# Substitutions in a minibinder against a Georgenia histidine phosphatase family protein

A histidine, the residue for which the histidine phosphatase family is named, sits in a loop at the site considered here, next to an arginine on a strand. The target is a member of this family from Georgenia, possibly one domain of it, and the binder is an 83-residue minibinder. All structures and binding effects described here are computed, and none is measured.

Target sequence: MARTLVLVRHAKAEPEGDLGDAMRPLAAKGRTQAGALGERIDAVTGAVDVALVSGALRTTETFKLLTQGLTVREHEIREELYQAGPRQVLAMLQEIDPRTSTVLVVGHEPTMSGLASLLHDTRDDLAQQVSLGVPTASACVLDLSTPWAELDRSTAHLTRLVRVAD

Starting binder sequence: SAFSLFRELLRELPPAYREYFGRRYGPDFRALERALREGSGANAREILARFEELRRAYEEGKISADELDEELEDLFQEFARQQ

Here is the predicted structure of the unmutated complex.
């Protein structure tokens, strides 16, 4: 059974206003990027079975706009993703139903690139690029060699960094 | 120096961001420092001035480390286009 993980960094957001960091909305540029990113993810993975989305406004808005071009069968808002480190996100992924094929996460740096770097077994230019951090409105695509419950360090293969040009 | 100001910023960042910023932006700050030394003119000095504004905003608590990362990404994309 093929299993795919997509790790999305939210799109460009507005500066922090009176409502605090968690309530920073997407900037106009970010909204355009998020809409375009959905189609590009679809071209690589097709439909997504389950999405886990951080509770911050910028991540929930990114996810909403992604679905303009990407079919997502079900999603969960996971408040703990807002400040989760790579190992906390890994623990969430290990609980995914074993029959699930494609999982997407919409989250934050440094955790998205950190988790991708932890999980991949890749030693090429793409792996080096991702290790330096990923742009807003980009997605790391990983193919799993294991069931979700056995996902761990170096058990996945980093296949693509999907981006939207400025 | 531009790189010295960058190292000062790294010391003020939370641990999770410190290594990340160092890897992500270290090469950019070395390139900026080179451009300043070679007299590449107003472009490099403008980029440095904008960085200093962002650094001060972060140190004053006006922007988060996450927002700073977004702004530095934009800044260095602009710098790279002008080279």
């Amino acid at each position: 059974m093929a299993r795919t993980l997509v790790l999305v960094r939210h799109a460009k957001a507005e500066p922090e206003g009176d409502l605090g960091d968690a309530m920073r909305p997407l900037a106009a540029k970010g909204r355009t990027q998020a809409g375009a990113l959905g189609e590009r993810i679809d071209a690589v993975t097709g439909a997504v079975d389950v999405a886990l989305v951080s509770g911050a406004l910028r991540t929930t808005e990114t996810f909403k706009l992604l679905t303009q071009g990407l079919t997502v069968r079900e999603h969960e808002i996971r408040e703990e993703l807002y400040q989760a480190g790579p190992r906390q996100v890994l623990a969430m992924l290990q609980e995914i139903d074993p029959r699930t094929s494609t999982v997407l996460v919409v989250g934050h740096e440094p955790t998205m690139s950190g988790l991708a770097s932890l999980l991949h077994d890749t030693r090429d230019d793409l792996a080096q690029q991702v290790s330096l951090g990923v742009p807003t409105a980009s997605a790391c695509v990983l193919d799993l060699s294991t069931p979700w419950a056995e996902l761990d360090r170096s058990t996945a293969h980093l296949t693509r960094l999907v981006r939207v040009a400025d | 120096s531009a790189f010295s100001l960058f190292r000062e910023l790294l010391r003020e960042l939370p641990p999770a961001y410190r290594e990340y910023f160092g890897r992500r932006y270290g090469p950019d700050f070395r390139a900026l420092e080179r451009a300043l030394r070679e007299g590449s003119g107003a472009n490099a000095r403008e980029i440095l001035a904008r960085f200093e504004e962002l650094r001060r905003a972060y140190e004053e608590g006006k922007i988060s480390a996450d927002e700073l990362d977004e702004e530095l990404e934009d800044l260095f994309q602009e710098f790279a286009r002008q080279q």

In the starting model, binder helix 2 lies against target E109, P110 and S131 to G133. Helix 4 presents acidic side chains to target R9, K12, R24, K29 and R58. Each round is compared with the reference, the best design up to that point, which is initially the starting binder. Substitutions always refer to the binder, and both chains have an R24.

## Round 1: E70Q/F76R

Binder E70, in helix 4, packs on target H10, hydrogen bonds to the A13 backbone and forms a salt bridge with target R24. F76, in the same helix, has no steady target contact. Predicted affinity decreases sharply with E70Q/F76R, and the reference is kept.

The variant has no reliable pose. Glutamine gives up the salt bridge, while arginine may disturb packing within the binder, and this round cannot separate the two effects.

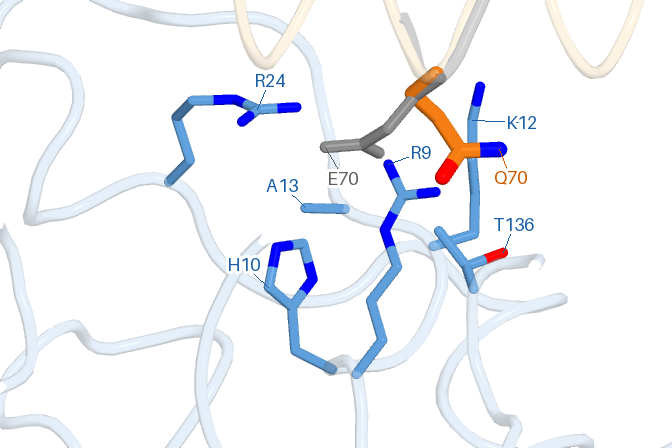
E70Q, overlaid on the reference pose near target H10, A13 and R24, with the old side chain gray, the new one orange and target residues blue. These views use one predicted model apiece and draw its polar contacts as dashes; a bond that most other predictions lack is treated as absent in the text.

## Round 2: S64L/D69Y

Binder S64, in the loop before helix 4, hydrogen bonds to target D21, and D69, in helix 4, forms a salt bridge with target R9. S64L/D69Y is computed to be strongly unfavorable and is discarded.

No placement of the binder is convincing. Leucine has no side-chain hydrogen bond donor and tyrosine has no negative charge, so either may cost a polar anchor.

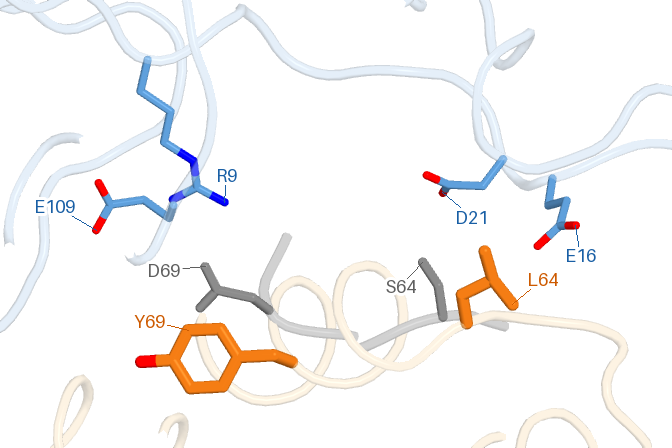
S64L and D69Y, superposed on the reference pose with target R9 and D21.

## Round 3: E52Q/E67Y

Binder E52, in helix 3, makes no lasting contact with the target. E67, in helix 4, packs on target P15 and R24 and hydrogen bonds to the E16 backbone, but lies near the like charge of E16. With E52Q/E67Y, predicted affinity increases, and the variant becomes the reference.

Y67 packs on target E14, P15 and R24, while Q52 stays out of contact. Tyrosine plausibly relieves repulsion and offers the proline a flat surface, although a contribution from E52Q cannot be excluded.

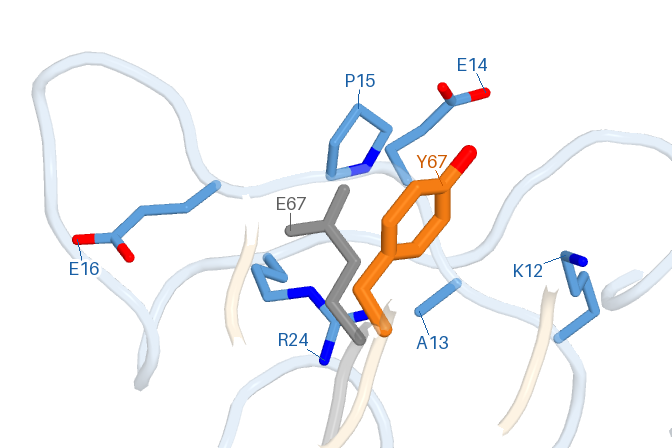
E67Y beside target E14, P15, E16 and R24.

## Round 4: R24F/Y67D

Binder R24, in helix 2, packs on target L132 and G133 and hydrogen bonds to their backbone, despite the nearby positive charge of target R9. Y67 rests on target E14, P15 and R24. The computed effect of R24F/Y67D is highly unfavorable, so the reference stands.

The binding mode becomes uncertain. Phenylalanine cannot reproduce the arginine's hydrogen bonds, and aspartate replaces a ring with a short, charged group beside an acidic loop. Either could contribute.

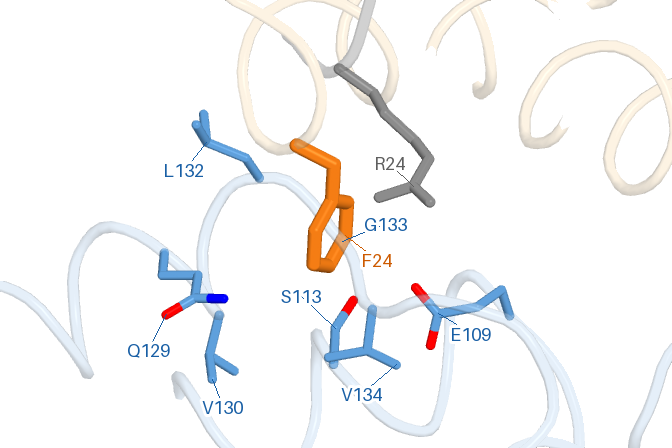
R24F, laid onto the reference pose near target L132 and G133.

## Round 5: D66E/E70V

Binder D66, in helix 4, hydrogen bonds to target H10 and forms salt bridges with target R24 and R58. In this reference, E70 packs on target K12 and T136, makes hydrogen bonds involving backbone at K12 and A13, and pairs with target R24. A large decrease in predicted affinity follows D66E/E70V, which is not retained.

The complex is not modelled with confidence. The longer glutamate may misplace the charge at position 66, and valine at 70 lacks both reach and a polar tip.

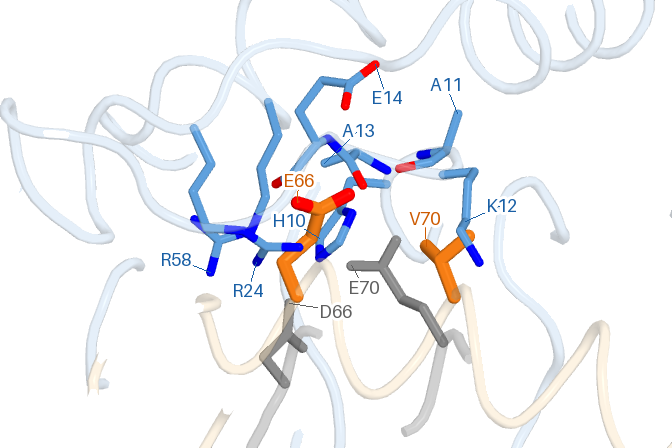
D66E and E70V, overlaid on the reference pose with target H10, K12, R24 and R58.

## Round 6: S64Y/Y67I

Binder S64 supplies the hydrogen bond to target D21, and Y67 covers target E14, P15 and R24. S64Y/Y67I is computed to be very unfavorable, leaving the reference unchanged.

No dependable pose emerges. Tyrosine may be too bulky for the serine's place beside D21, and branched isoleucine may fit P15 less well than a ring does.

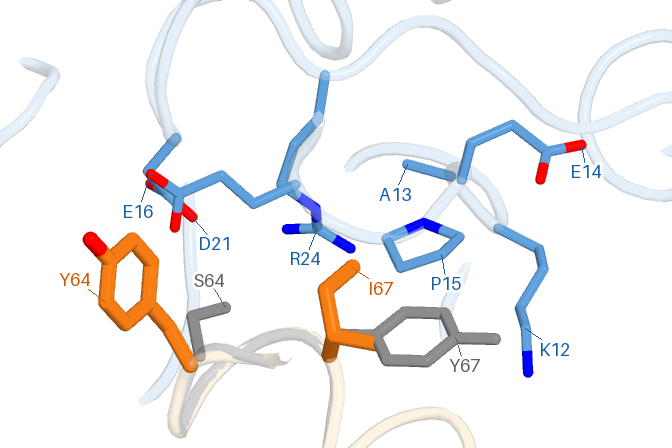
Y67I and S64Y, superposed on the reference pose near target P15, D21 and R24.

## Round 7: D69Y/E71W

In binder helix 4, D69 forms a salt bridge with target R9, and E71 with target K12. Predicted affinity decreases steeply for D69Y/E71W, and the pair is dropped.

The model cannot settle on a bound arrangement. Large aromatics probably substitute poorly for carboxylates opposite these basic residues. D69Y also appears in round 2, which casts suspicion on it without isolating it.

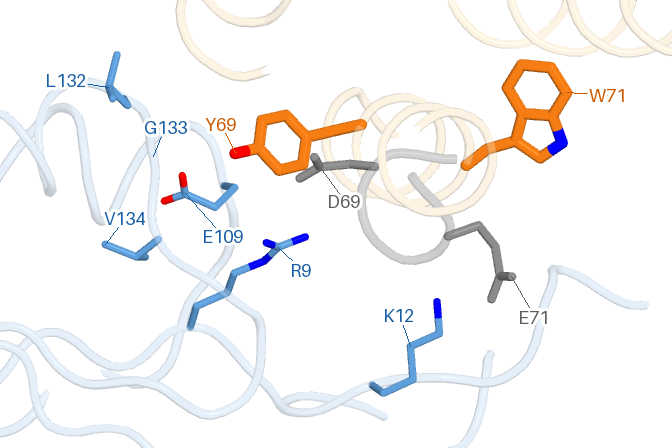
D69Y and E71W with target R9 and K12.

## Round 8: Y20L/E70D

Binder Y20, in helix 2, hydrogen bonds to target E109 and packs on E109, P110 and G133. E70 reaches target K12, A13, R24 and T136. The calculation finds Y20L/E70D strongly unfavorable, and the reference remains.

With no trustworthy pose, the cause can only be inferred. Leucine lacks the tyrosine's ring and hydroxyl, while aspartate keeps the charge at position 70 but may be too short to reach the A13 backbone.

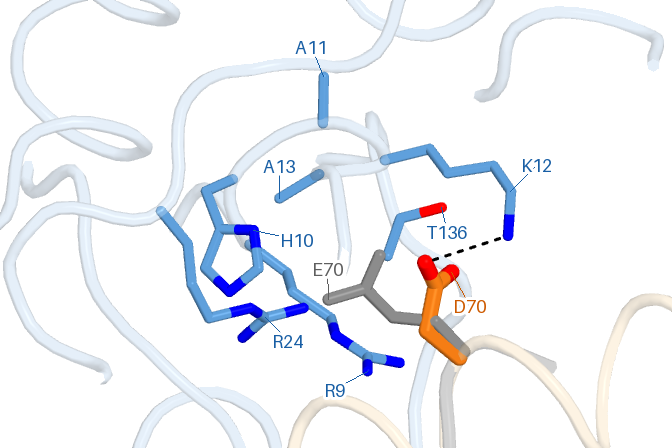
E70D among target K12, A13, R24 and T136.

## Round 9: S64N/E70Q

Binder S64 hydrogen bonds to target D21, and E70 combines its contacts at target K12, A13 and T136 with a salt bridge to target R24. S64N/E70Q is computed to be favorable and is carried forward in the new reference.

N64 keeps the bond to D21. Q70 still packs on K12 and T136 and bonds to the A13 backbone, but the salt bridge is gone. Also lost are the contacts of binder D66 with target H10, Y67 with target R24, and D74 with target K29, so the contacts do not explain the gain.

Length and polarity seem to matter more than charge at position 70. The result also makes F76R the likelier problem in round 1, though the background differs.

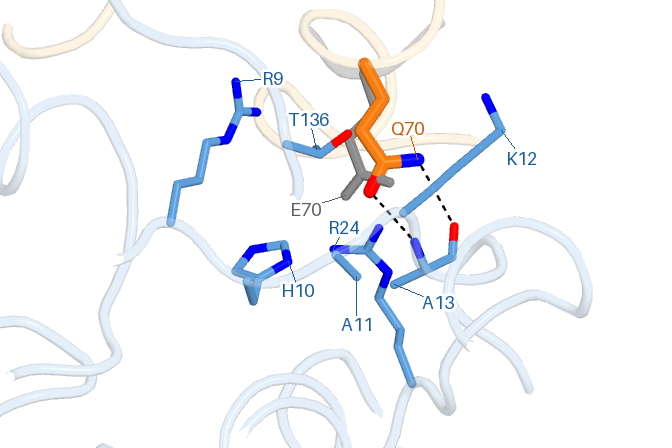
E70Q with target K12, A13, R24 and T136.

## Round 10: E46D/N64S

Binder E46, in helix 3, has no persistent target contact, and N64 hydrogen bonds to target D21. Predicted affinity is essentially unchanged by E46D/N64S, and the reference is kept.

S64 makes the same bond, and D46 remains away from the target. Binder Y67 regains its packing on target R24, while Q70 loses that on T136. Serine and asparagine appear interchangeable here, which points to E70Q as the source of the round 9 gain, provided E46D is neutral.

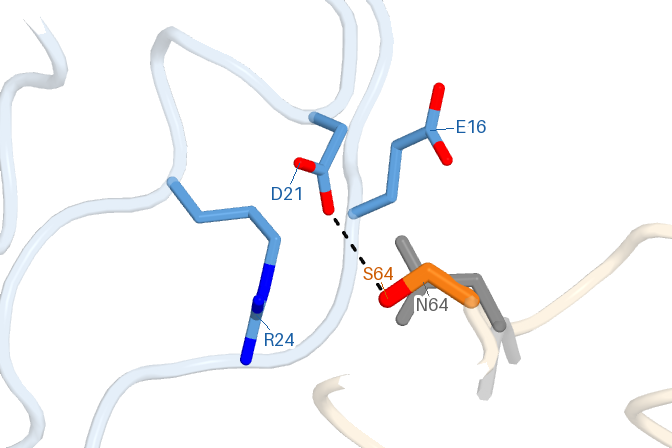
N64S near target E16, D21 and R24.

## Round 11: D69T/Q77H

Binder D69 pairs with target R9, and Q77, further along helix 4, only grazes target D166. For D69T/Q77H, predicted affinity decreases greatly, and neither substitution is adopted.

T69 hardly reaches R9, whereas H77 packs on D166 and hydrogen bonds to it. Binder Y67 regains contact with target R24, but E73 no longer packs on target P135. The lost R9 salt bridge probably outweighs the new contacts, consistent with both D69Y variants.

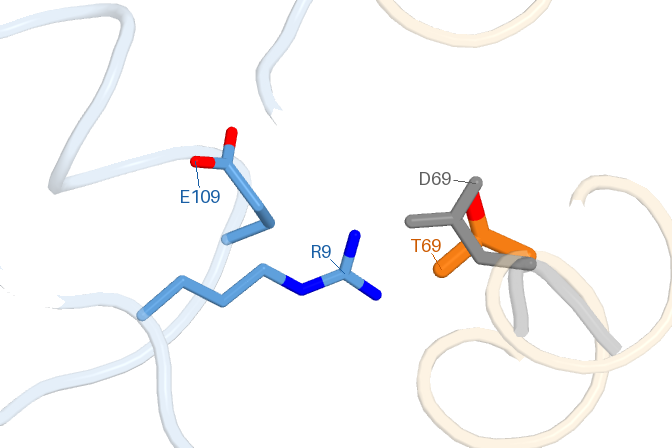
D69T with target R9 and E109.

## Round 12: D69E/E73P

Binder D69 and E73, a turn apart in helix 4, both form salt bridges with target R9, and E73 also packs on target P135. D69E/E73P is computed to be unfavorable, so the reference holds.

E69 preserves its salt bridge, but P73 makes no stable contact. Binder R24 loses its hydrogen bond to the target G133 backbone and is no longer close to R9. Proline is the likelier cause, since it removes a carboxylate and can distort a helix.

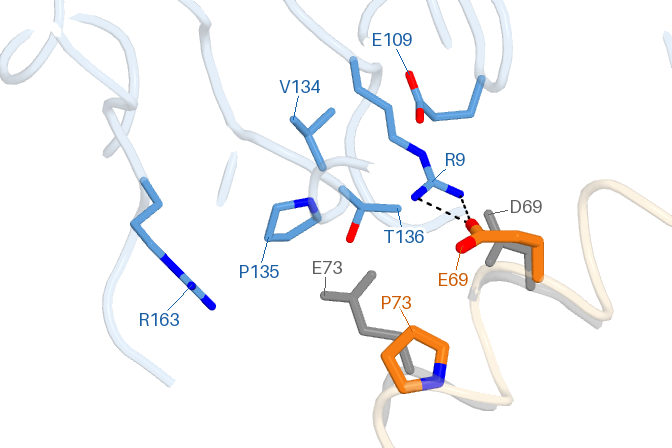
E73P and D69E near target R9, P135 and T136.

## Round 13: R23I/Q77Y

Binder R23, in helix 2, hydrogen bonds to the backbone of target S131, and Q77 merely brushes target D166. Predicted affinity decreases by a wide margin with R23I/Q77Y, which is set aside.

The variant yields no credible pose. Isoleucine cannot make the arginine's hydrogen bond, and tyrosine adds bulk at the edge of the interface. Their shares of the loss are unknown.

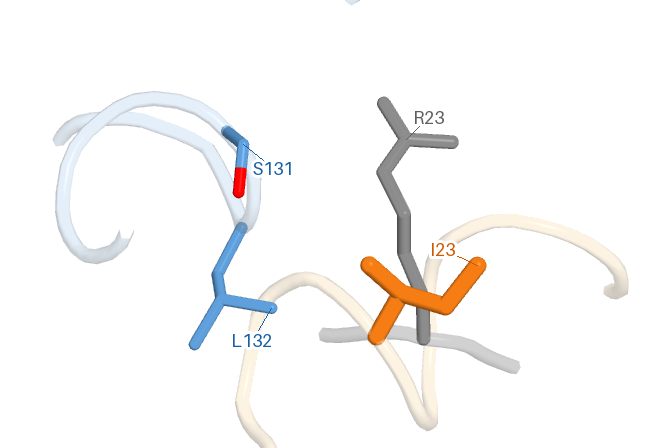
R23I, laid onto the reference pose beside target S131 and L132.

## Round 14: R11P/D28L

Neither binder R11, in helix 1, nor D28, in helix 2, contacts the target steadily. Predicted affinity increases with R11P/D28L, and both substitutions enter the reference.

P11 and L28 also lack steady target contacts, so the interface offers no explanation. An indirect effect on the binder's shape is possible, but cannot be assigned to either residue.

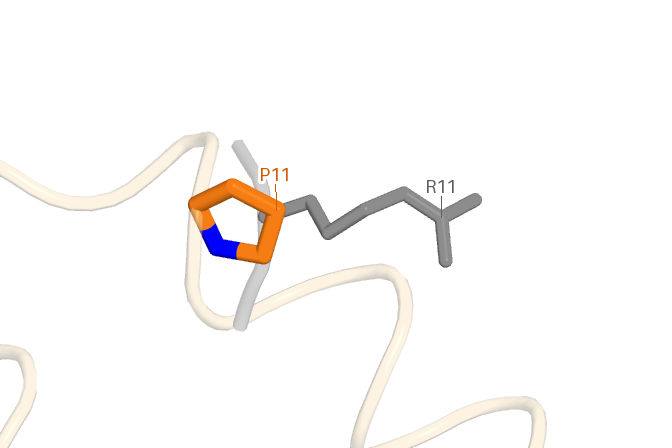
R11P, with no target residue near enough to be drawn.

## Round 15: Y20H/N64A

Binder Y20 hydrogen bonds to target E109 and packs on E109, P110 and G133, while N64 bonds to target D21. Y20H/N64A is computed to be highly unfavorable and is not kept.

The binder's position is left unresolved. Histidine may fall short of E109, and alanine cannot offer D21 a side-chain hydrogen bond.

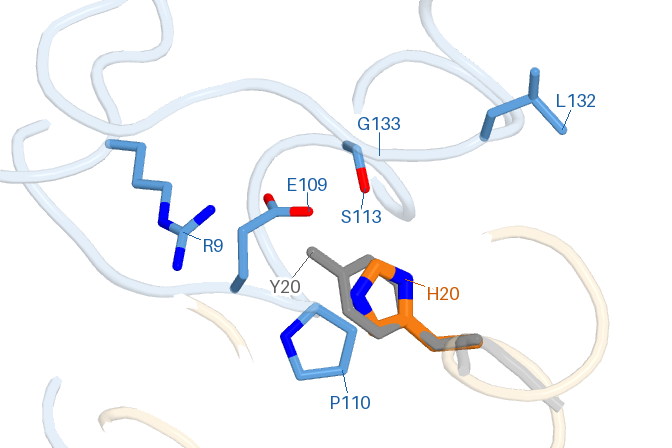
Y20H near target E109, P110 and G133.

## The final design

The best design overall is that of round 14, which carries R11P/D28L/E52Q/S64N/E67Y/E70Q. Its predicted affinity is far higher than that of the starting binder, and its interface is modelled with confidence.

Final binder sequence: SAFSLFRELLPELPPAYREYFGRRYGPLFRALERALREGSGANAREILARFQELRRAYEEGKINADYLDQELEDLFQEFARQQ

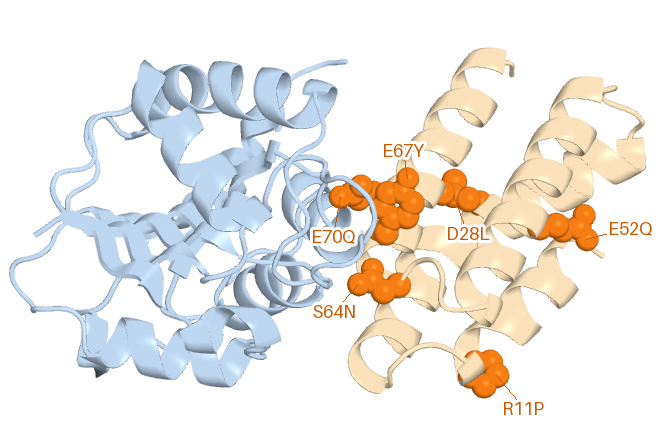
The final complex, with the target pale blue, the binder pale orange and side chains that differ from the start shown as orange spheres.

## What the target wants from a binder

The predictions favor an acidic helix 4, with binder D66 facing target R24 and R58, D69 and E73 facing R9, and E71 and D74 facing K12. The evidence is clearest at position 69, where every variant lacking a carboxylate shows a large predicted loss. Neutral residues are favored at two positions in this helix: tyrosine at 67, against target E14 and P15, and glutamine at 70, long and polar enough to reach the A13 backbone. Loop position 64 suits a small hydrogen bond donor for target D21, either serine or asparagine.

On helix 2, the predictions favor keeping binder Y17 and Y20 against target E109 and P110, and binder R23 and R24 as donors to the target backbone from S131 to G133.

They argue against replacing these polar anchors with hydrophobic residues, shortening positions 20 or 70, and placing proline at 73 or arginine at 76. Because every round changes a pair of residues, these position-level preferences remain inferences.